Side-chain changes in a nanobody against a DUF4143 domain-containing protein

The target is a bacterial DUF4143 domain-containing protein: MNLSQRSVLRLREEGYLVENVEKYNAFTKRRNDLFGVIDLLAIGPKETVAVQVTSKGNMSSRIKKIEESENLPLMLGAGWRILVHGWFKEKNRWQVKEFEF

The starting nanobody, numbered sequentially along its chain: QVQLVESGGGVVQTGDSLMLSCTVSGHTVSELDSGWFRQTPRKQREFVAAIIVEYDVTIYGNSVKGRFTVSRDNAKNMVYLRMNSLKPEDTAVYFCAVPREDAVGFIRESDIAYWGQGTQVTVSS

Co-folded model of the target and the binder:
């Protein structure tokens, strides 16, 4: 199970309708995040949550990338919650660290 | 038991610079996420800037990005907000803030456990 699938299951357990919005371009062999920063879109009764999924070790660089994105102000202004999920193993069990803009 | 005391507020002209200081007591600032909010009359407190220690990241509100800089001095246990190119819309009470230990975010008022009493900044035309 990859890290994005772990976040999908967690968000669905919390009651969200979740879709992976990251697109793979087979021609360039690159993954494209929605608006440059979003892997998952999660819809709840009263909110939209956009999630970037990474490892805990990559959280710092990913948070910096999102903070610097020219698209972040518009997403927050539209009322979106923007989260980073940092997955890691501790004593052979998967854990997640969260950061919210 | 963290205590926060702001200083450095005052009346300045449009285009001026000003530095706010926050003296932190009861915890080491090098281990503590901290930042600044501001409030005008009739509005909720607005996020201004924060230092996130774990990730070594500074985060800025959209209206101040590029003009304001948050920093800290670990030896003096202080947090600073340098405000450049001030505008009348920057007029507000500025609060030093520290988030709840269990908070996953730092930019919402509900994430904050400790507030200073605030320092007034007034930017004249």
């Amino acid at each position: 199970m990859n890290l994005s699938q772990r976040s999908v299951l967690r968000l669905r357990e919390e009651g969200y309708l979740v879709e992976n919005v990251e697109k793979y371009n087979a021609f360039t062999k690159r993954r494209n995040d929605l608006f440059g920063v979003i892997d998952l879109l999660a819809i709840g009764p009263k909110e939209t949550v956009a999630v970037q999924v990474t490892s805990k070790g990559n959280m710092s660089s990913r948070i910096k990338k999102i903070e610097e994105s020219e698209n972040l102000p518009l997403m927050l202004g539209a009322g979106w919650r923007i989260l980073v999920h940092g997955w890691f193993k501790e004593k052979n069990r998967w854990q997640v660290k969260e950061f919210e803009f | 038991q963290v205590q926060l005391v702001e200083s450095g507020g005052g009346v300045v002209q449009t285009g001026d610079s000003l530095m706010l200081s926050c003296t932190v007591s009861g915890h080491t600032v090098s281990e503590l996420d901290s930042g600044w909010f501001r409030q005008t009359p009739r509005k909720q407190r607005e996020f201004v800037a924060a230092i996130i220690v774990e990730y070594d990241v500074t985060i800025y509100g959209n209206s101040v990005k590029g003009r304001f800089t948050v920093s800290r001095d670990n030896a003096k246990n202080m947090v600073y907000l340098r405000m450049n190119s001030l505008k009348p819309e920057d007029t507000a009470v500025y609060f030093c803030a520290v988030p709840r230990e269990d908070a996953v975010g730092f930019i919402r008022e509900s994430d904050i456990a400790y507030w200073g009493q605030g320092t007034q900044v007034t930017v004249s035309s």

All structures here are modeled, and every statement about binding is a prediction drawn from them, not a measurement.

The first mutant changes binder Arg108 to Met, and the predicted verdict is strongly destabilizing for binding. This CDR3 arginine forms a salt bridge with target Glu100, which neutral methionine cannot replace. The mutant has no reliable pose, so we keep the starting design.

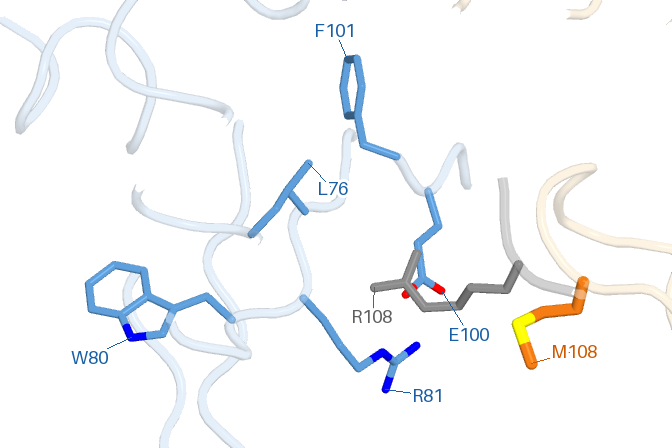
Arg108 to Met near target Glu100 and Phe101, with the old side chain gray, the new one orange and target residues blue. Here and below, any dashes link polar atoms that lie close in one sampled model; only those that persist from model to model count as bonds in the text.

If binder Ile59 changes to Arg and Gly105 to Tyr, affinity will probably fall sharply. Ile59, in CDR2, rests against target Glu67, while Gly105, in CDR3, only grazes target Glu100. Arginine might seem a natural partner for glutamate, yet no convincing complex emerges, and we cannot tell which change is responsible.

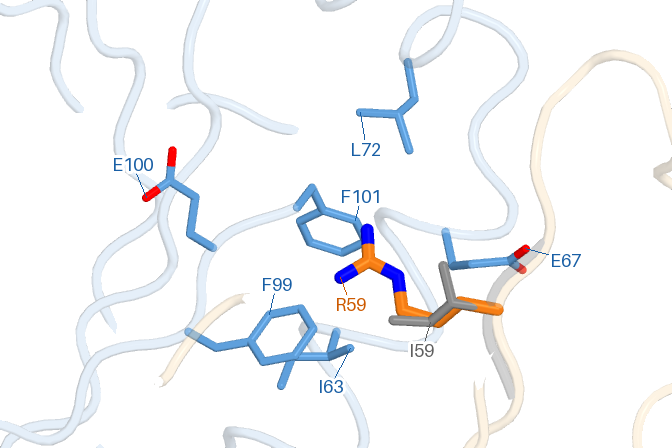
Ile59 to Arg, overlaid on the earlier pose, near target Ile63, Glu67 and Phe99.

Introducing Ile52 to Pro with Asp56 to Lys in CDR2 is predicted to lower binding greatly. Ile52 lies against target Phe99, and Asp56 brushes target Lys64. Proline may distort the backbone, and lysine brings like charges together. Either could explain why the pose becomes uncertain.

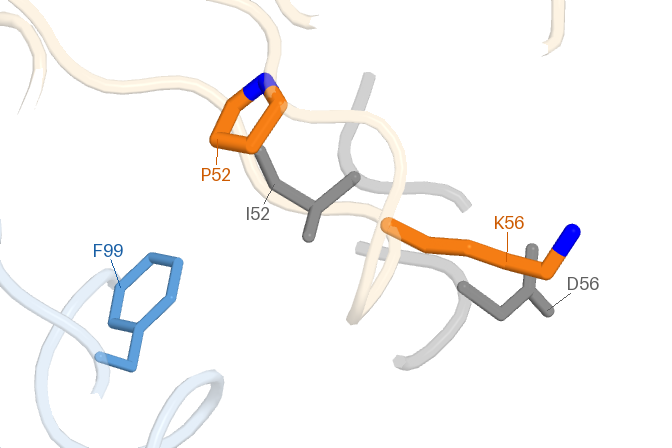
Ile52 to Pro and Asp56 to Lys, with target Phe99.

The computed effect of binder Tyr55 to Glu is severely detrimental. This CDR2 tyrosine sits against target Met59, Ser60, Ile63 and Phe99, with a backbone hydrogen bond to Ser60. A charged carboxylate probably suits this largely nonpolar patch poorly, and the mutant finds no dependable pose.

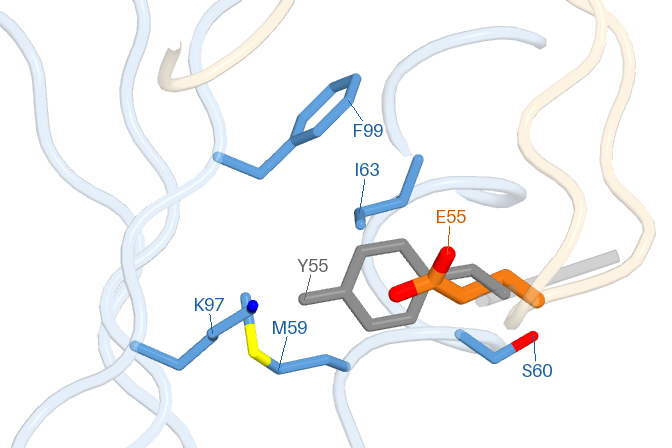
Tyr55 to Glu, overlaid on the earlier pose, among target Met59, Ser60, Ile63 and Phe99.

For binder Ile59 to Leu with Arg108 to Phe, the prediction is strongly destabilizing. Leucine reshapes the side chain beside target Glu67, and phenylalanine gives up the salt bridge to target Glu100. No trustworthy pose remains. The lost charge is a plausible cause, but leucine is not tested alone.

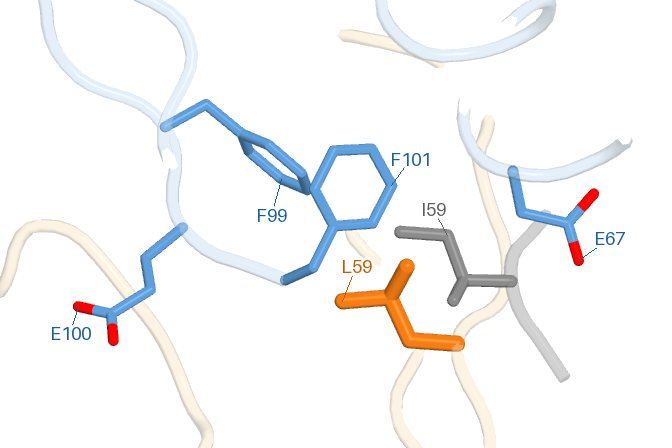
Ile59 to Leu near target Glu67, Phe99 and Phe101.

With binder Ile59 to Asn alone, affinity is expected to drop steeply. The complex can no longer be placed with confidence. Although its neighbor, target Glu67, is charged, isoleucine may be supplying nonpolar packing that an amide cannot.

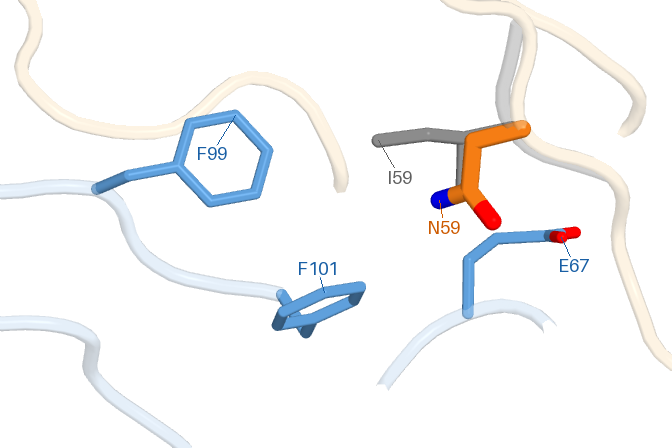
Ile59 to Asn, overlaid on the earlier pose, near target Glu67, Phe99 and Phe101.

Introducing binder Ile52 to Glu and Tyr55 to Ala should, by prediction, weaken binding greatly. Both original residues touch target Phe99. One becomes charged and the other loses its ring, so the unsettled pose may reflect either loss of hydrophobic contact.

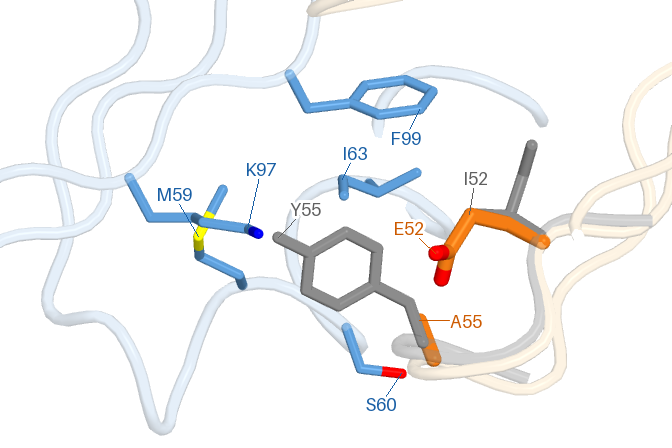
Tyr55 to Ala and Ile52 to Glu, overlaid on the earlier pose, near target Met59, Ile63 and Phe99.

The modeled effect of binder Asp56 to Tyr with Gly105 to Lys is very unfavorable. The original residues only skim target Lys64 and Glu100, respectively, yet the mutant has no credible pose. Such light contacts do not explain the result, though glycine's flexibility may matter.

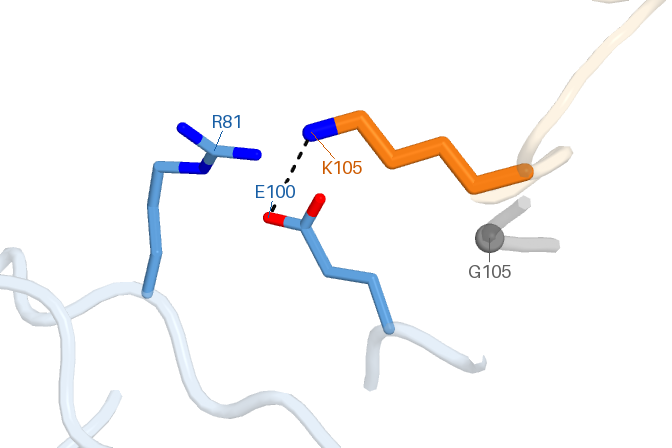
Gly105 to Lys near target Arg81 and Glu100.

For binder Tyr55 to Phe, the predicted verdict is stabilizing. The ring keeps its contacts with target Met59, Ser60, Ile63 and Phe99, retains the backbone hydrogen bond, and now also meets target Lys97. The patch seems to favor an aromatic ring and to have no need for the hydroxyl. We carry Phe55 forward in the best design so far.

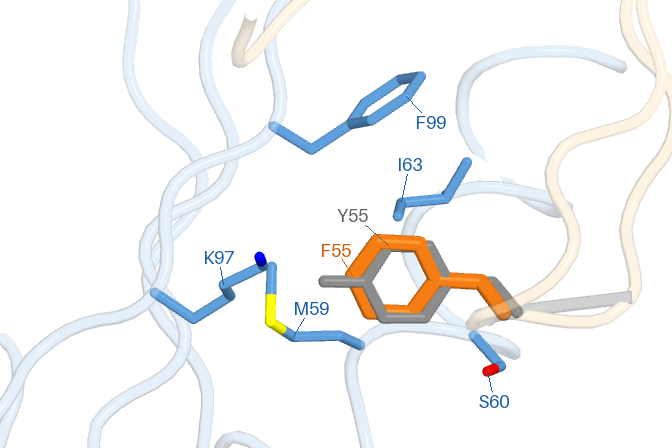
Tyr55 to Phe among target Met59, Ser60, Ile63, Lys97 and Phe99.

If binder Val104 changes to Trp, affinity will probably decrease sharply from that of the best design so far. This CDR3 valine touches target Glu98 and pairs backbone to backbone with Glu100, on a target strand. The bulky indole may prevent that close approach, as no reliable pose is found.

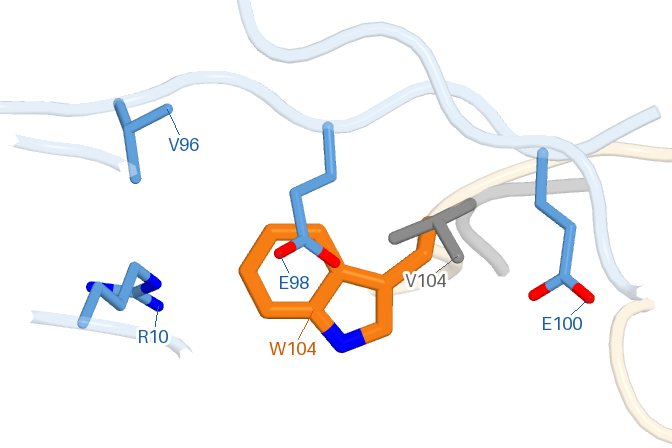
Val104 to Trp near target Glu98 and Glu100.

Introducing binder Ile59 to Tyr is predicted to lower binding greatly. The contact with target Glu67 gives way to an uncertain pose. Since larger and more polar replacements both fare poorly alone, the site probably selects for shape as well as hydrophobicity.

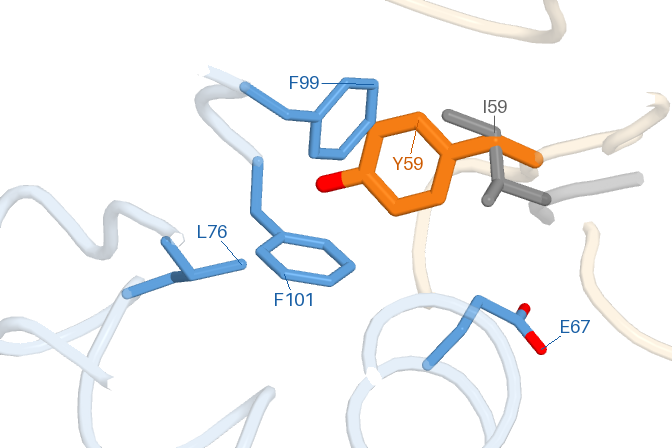
Ile59 to Tyr near target Glu67, Leu76, Phe99 and Phe101.

The predicted effect of Phe106 to Val in CDR3 is about neutral. Both residues only graze target Glu100, suggesting that the ring is dispensable. Binder Ile59 gains a contact with target Phe99, but there is no clear benefit, so Phe106 stays.

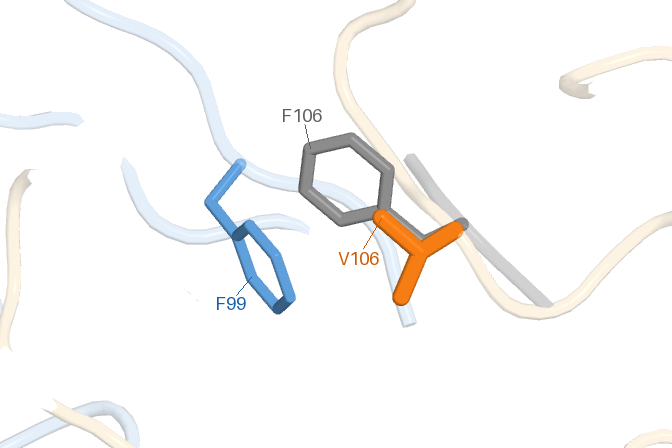
Phe106 to Val beside target Phe99.

For Ile107 to Arg in CDR3, the computed verdict is stabilizing. Arginine keeps isoleucine's contact with target Phe101 and also reaches Leu76, probably thanks to its length. Elsewhere, binder Ile59 meets target Phe99, and framework Asn62 hydrogen-bonds to the backbone of target Pro73. Arg107 joins Phe55 in the best design so far.

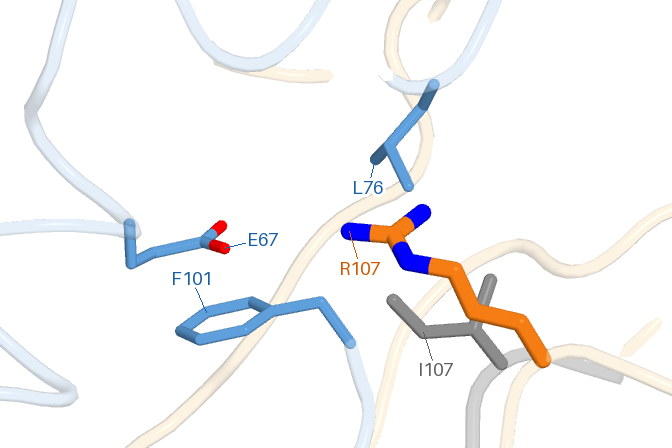
Ile107 to Arg near target Glu67, Leu76 and Phe101.

With binder Gly105 to Pro, affinity is expected to fall a long way. Proline packs against target Phe99 and Glu100, more contact than glycine makes. However, binder Val104 loses both its contact with target Glu98 and its backbone hydrogen bond to Glu100. Every mutant replacing Gly105 fares poorly, so the loop may need glycine to position Val104.

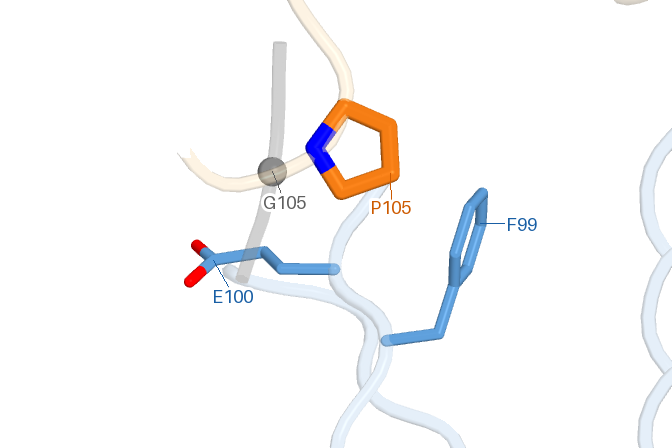
Gly105 to Pro beside target Phe99 and Glu100.

Introducing binder Phe106 to Asp is predicted to reduce binding greatly. Aspartate lightly touches target Phe99 as well as Glu100, so lost contacts are no explanation. A negative charge beside a nonpolar ring and another carboxylate is a likelier cause, given that valine is tolerated.

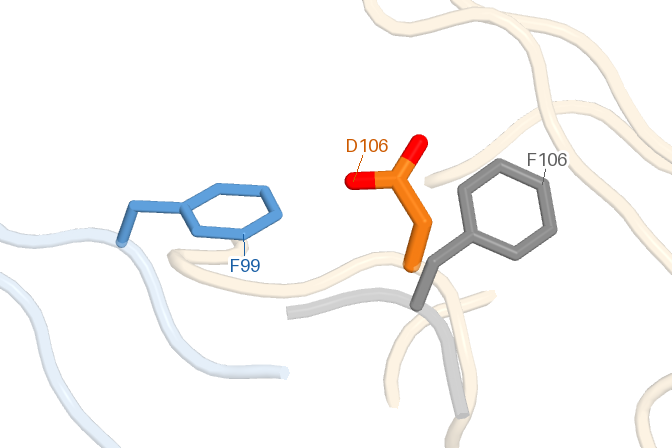
Phe106 to Asp beside target Phe99.

The modeled effect of Pro99 to Leu with Phe106 to Pro, both in CDR3, is favorable. Binder position 99 makes no lasting target contact before or after. Pro106 now lies against target Phe99, whereas phenylalanine only skimmed Glu100. The compact ring may add packing and steady the loop, but we cannot divide the credit. Both changes enter the best design so far.

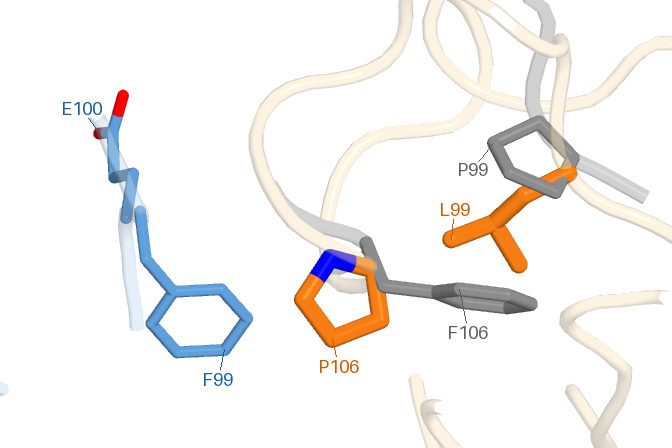
Phe106 to Pro and Pro99 to Leu, with target Phe99 and Glu100.

For Ser34 to Ala in CDR1 with Arg100 to Lys in CDR3, the prediction is roughly neutral. Neither position touches the target consistently in either form, which may explain the small effect of these conservative changes. They are not kept.

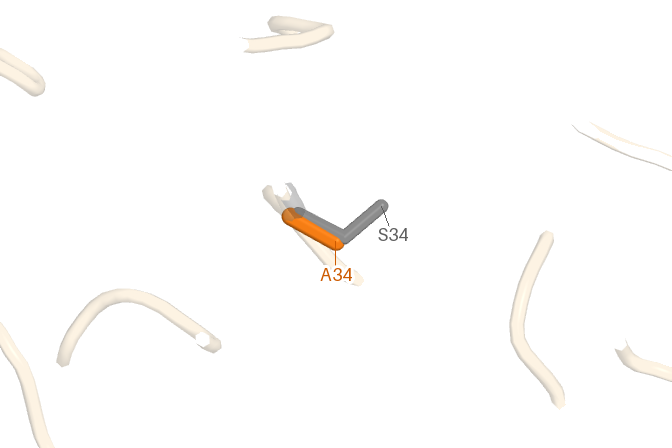
Ser34 to Ala, with no target residue close enough to draw.

If binder Phe55 changes to Asn, affinity will probably decrease sharply. Asparagine touches and hydrogen-bonds to target Ser60 but gives up Met59, Ile63, Lys97 and Phe99. Binder Glu54 loses its salt bridge to target Lys97, and binder Val57 leaves Ile63. Both shift onto Ser60, while binder Val104 gains Phe99. The ring apparently anchors its neighbors too, and Phe55 stays.

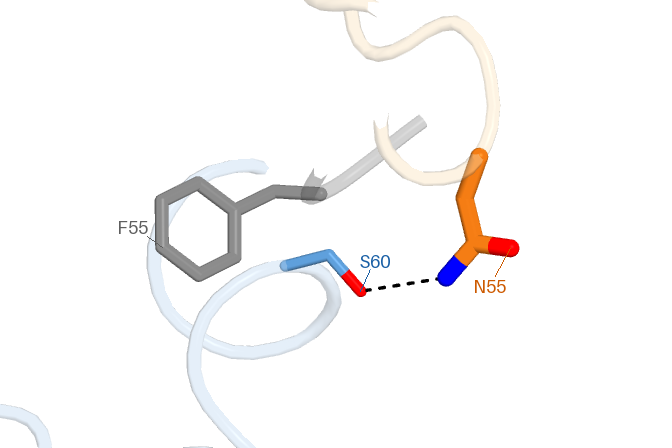
Phe55 to Asn beside target Ser60, with the old binder overlaid on the new pose.

The best design overall carries Tyr55 to Phe, Pro99 to Leu, Phe106 to Pro and Ile107 to Arg. It is predicted to bind far better than the start, with a confidently modeled interface.

Its sequence is: QVQLVESGGGVVQTGDSLMLSCTVSGHTVSELDSGWFRQTPRKQREFVAAIIVEFDVTIYGNSVKGRFTVSRDNAKNMVYLRMNSLKPEDTAVYFCAVLREDAVGPRRESDIAYWGQGTQVTVSS

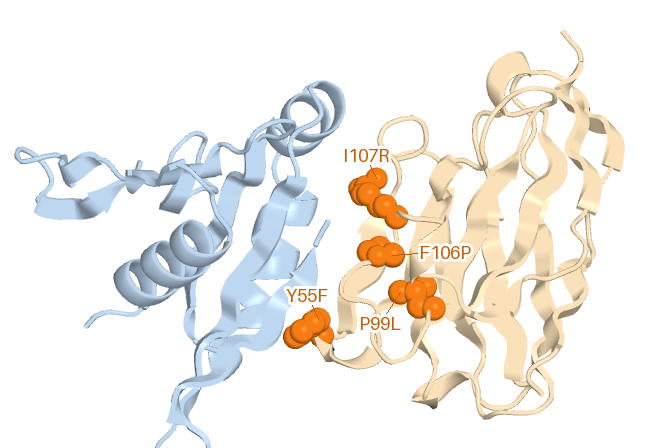
The final complex, with the target pale blue, the binder pale orange and changed side chains as orange spheres.

The predictions favor a binder that covers the target's nonpolar helix and strand surface. Binder position 55 wants an aromatic ring, preferably Phe, against target Met59, Ile63 and Phe99. Position 59 does best as Ile, against target Glu67, Phe99 and Phe101. Binder Ile52 and Pro106 also cover Phe99, though their separate contributions are uncertain. Position 107 favors a long Arg by target Phe101.

Polar contacts surround this packing. Binder Arg108 supplies the favored positive charge for target Glu100, while compact Val104, next to flexible Gly105, pairs with that residue's backbone. Binder Glu54 pairs with target Lys97, and framework Tyr60 and Lys65 hold target Glu67, although these three binder residues are never varied.

The models argue against small or polar residues at 55, polar or bulky ones at 59, a large ring at 104, replacing Gly105, an acid at 106 and losing the charge at 108.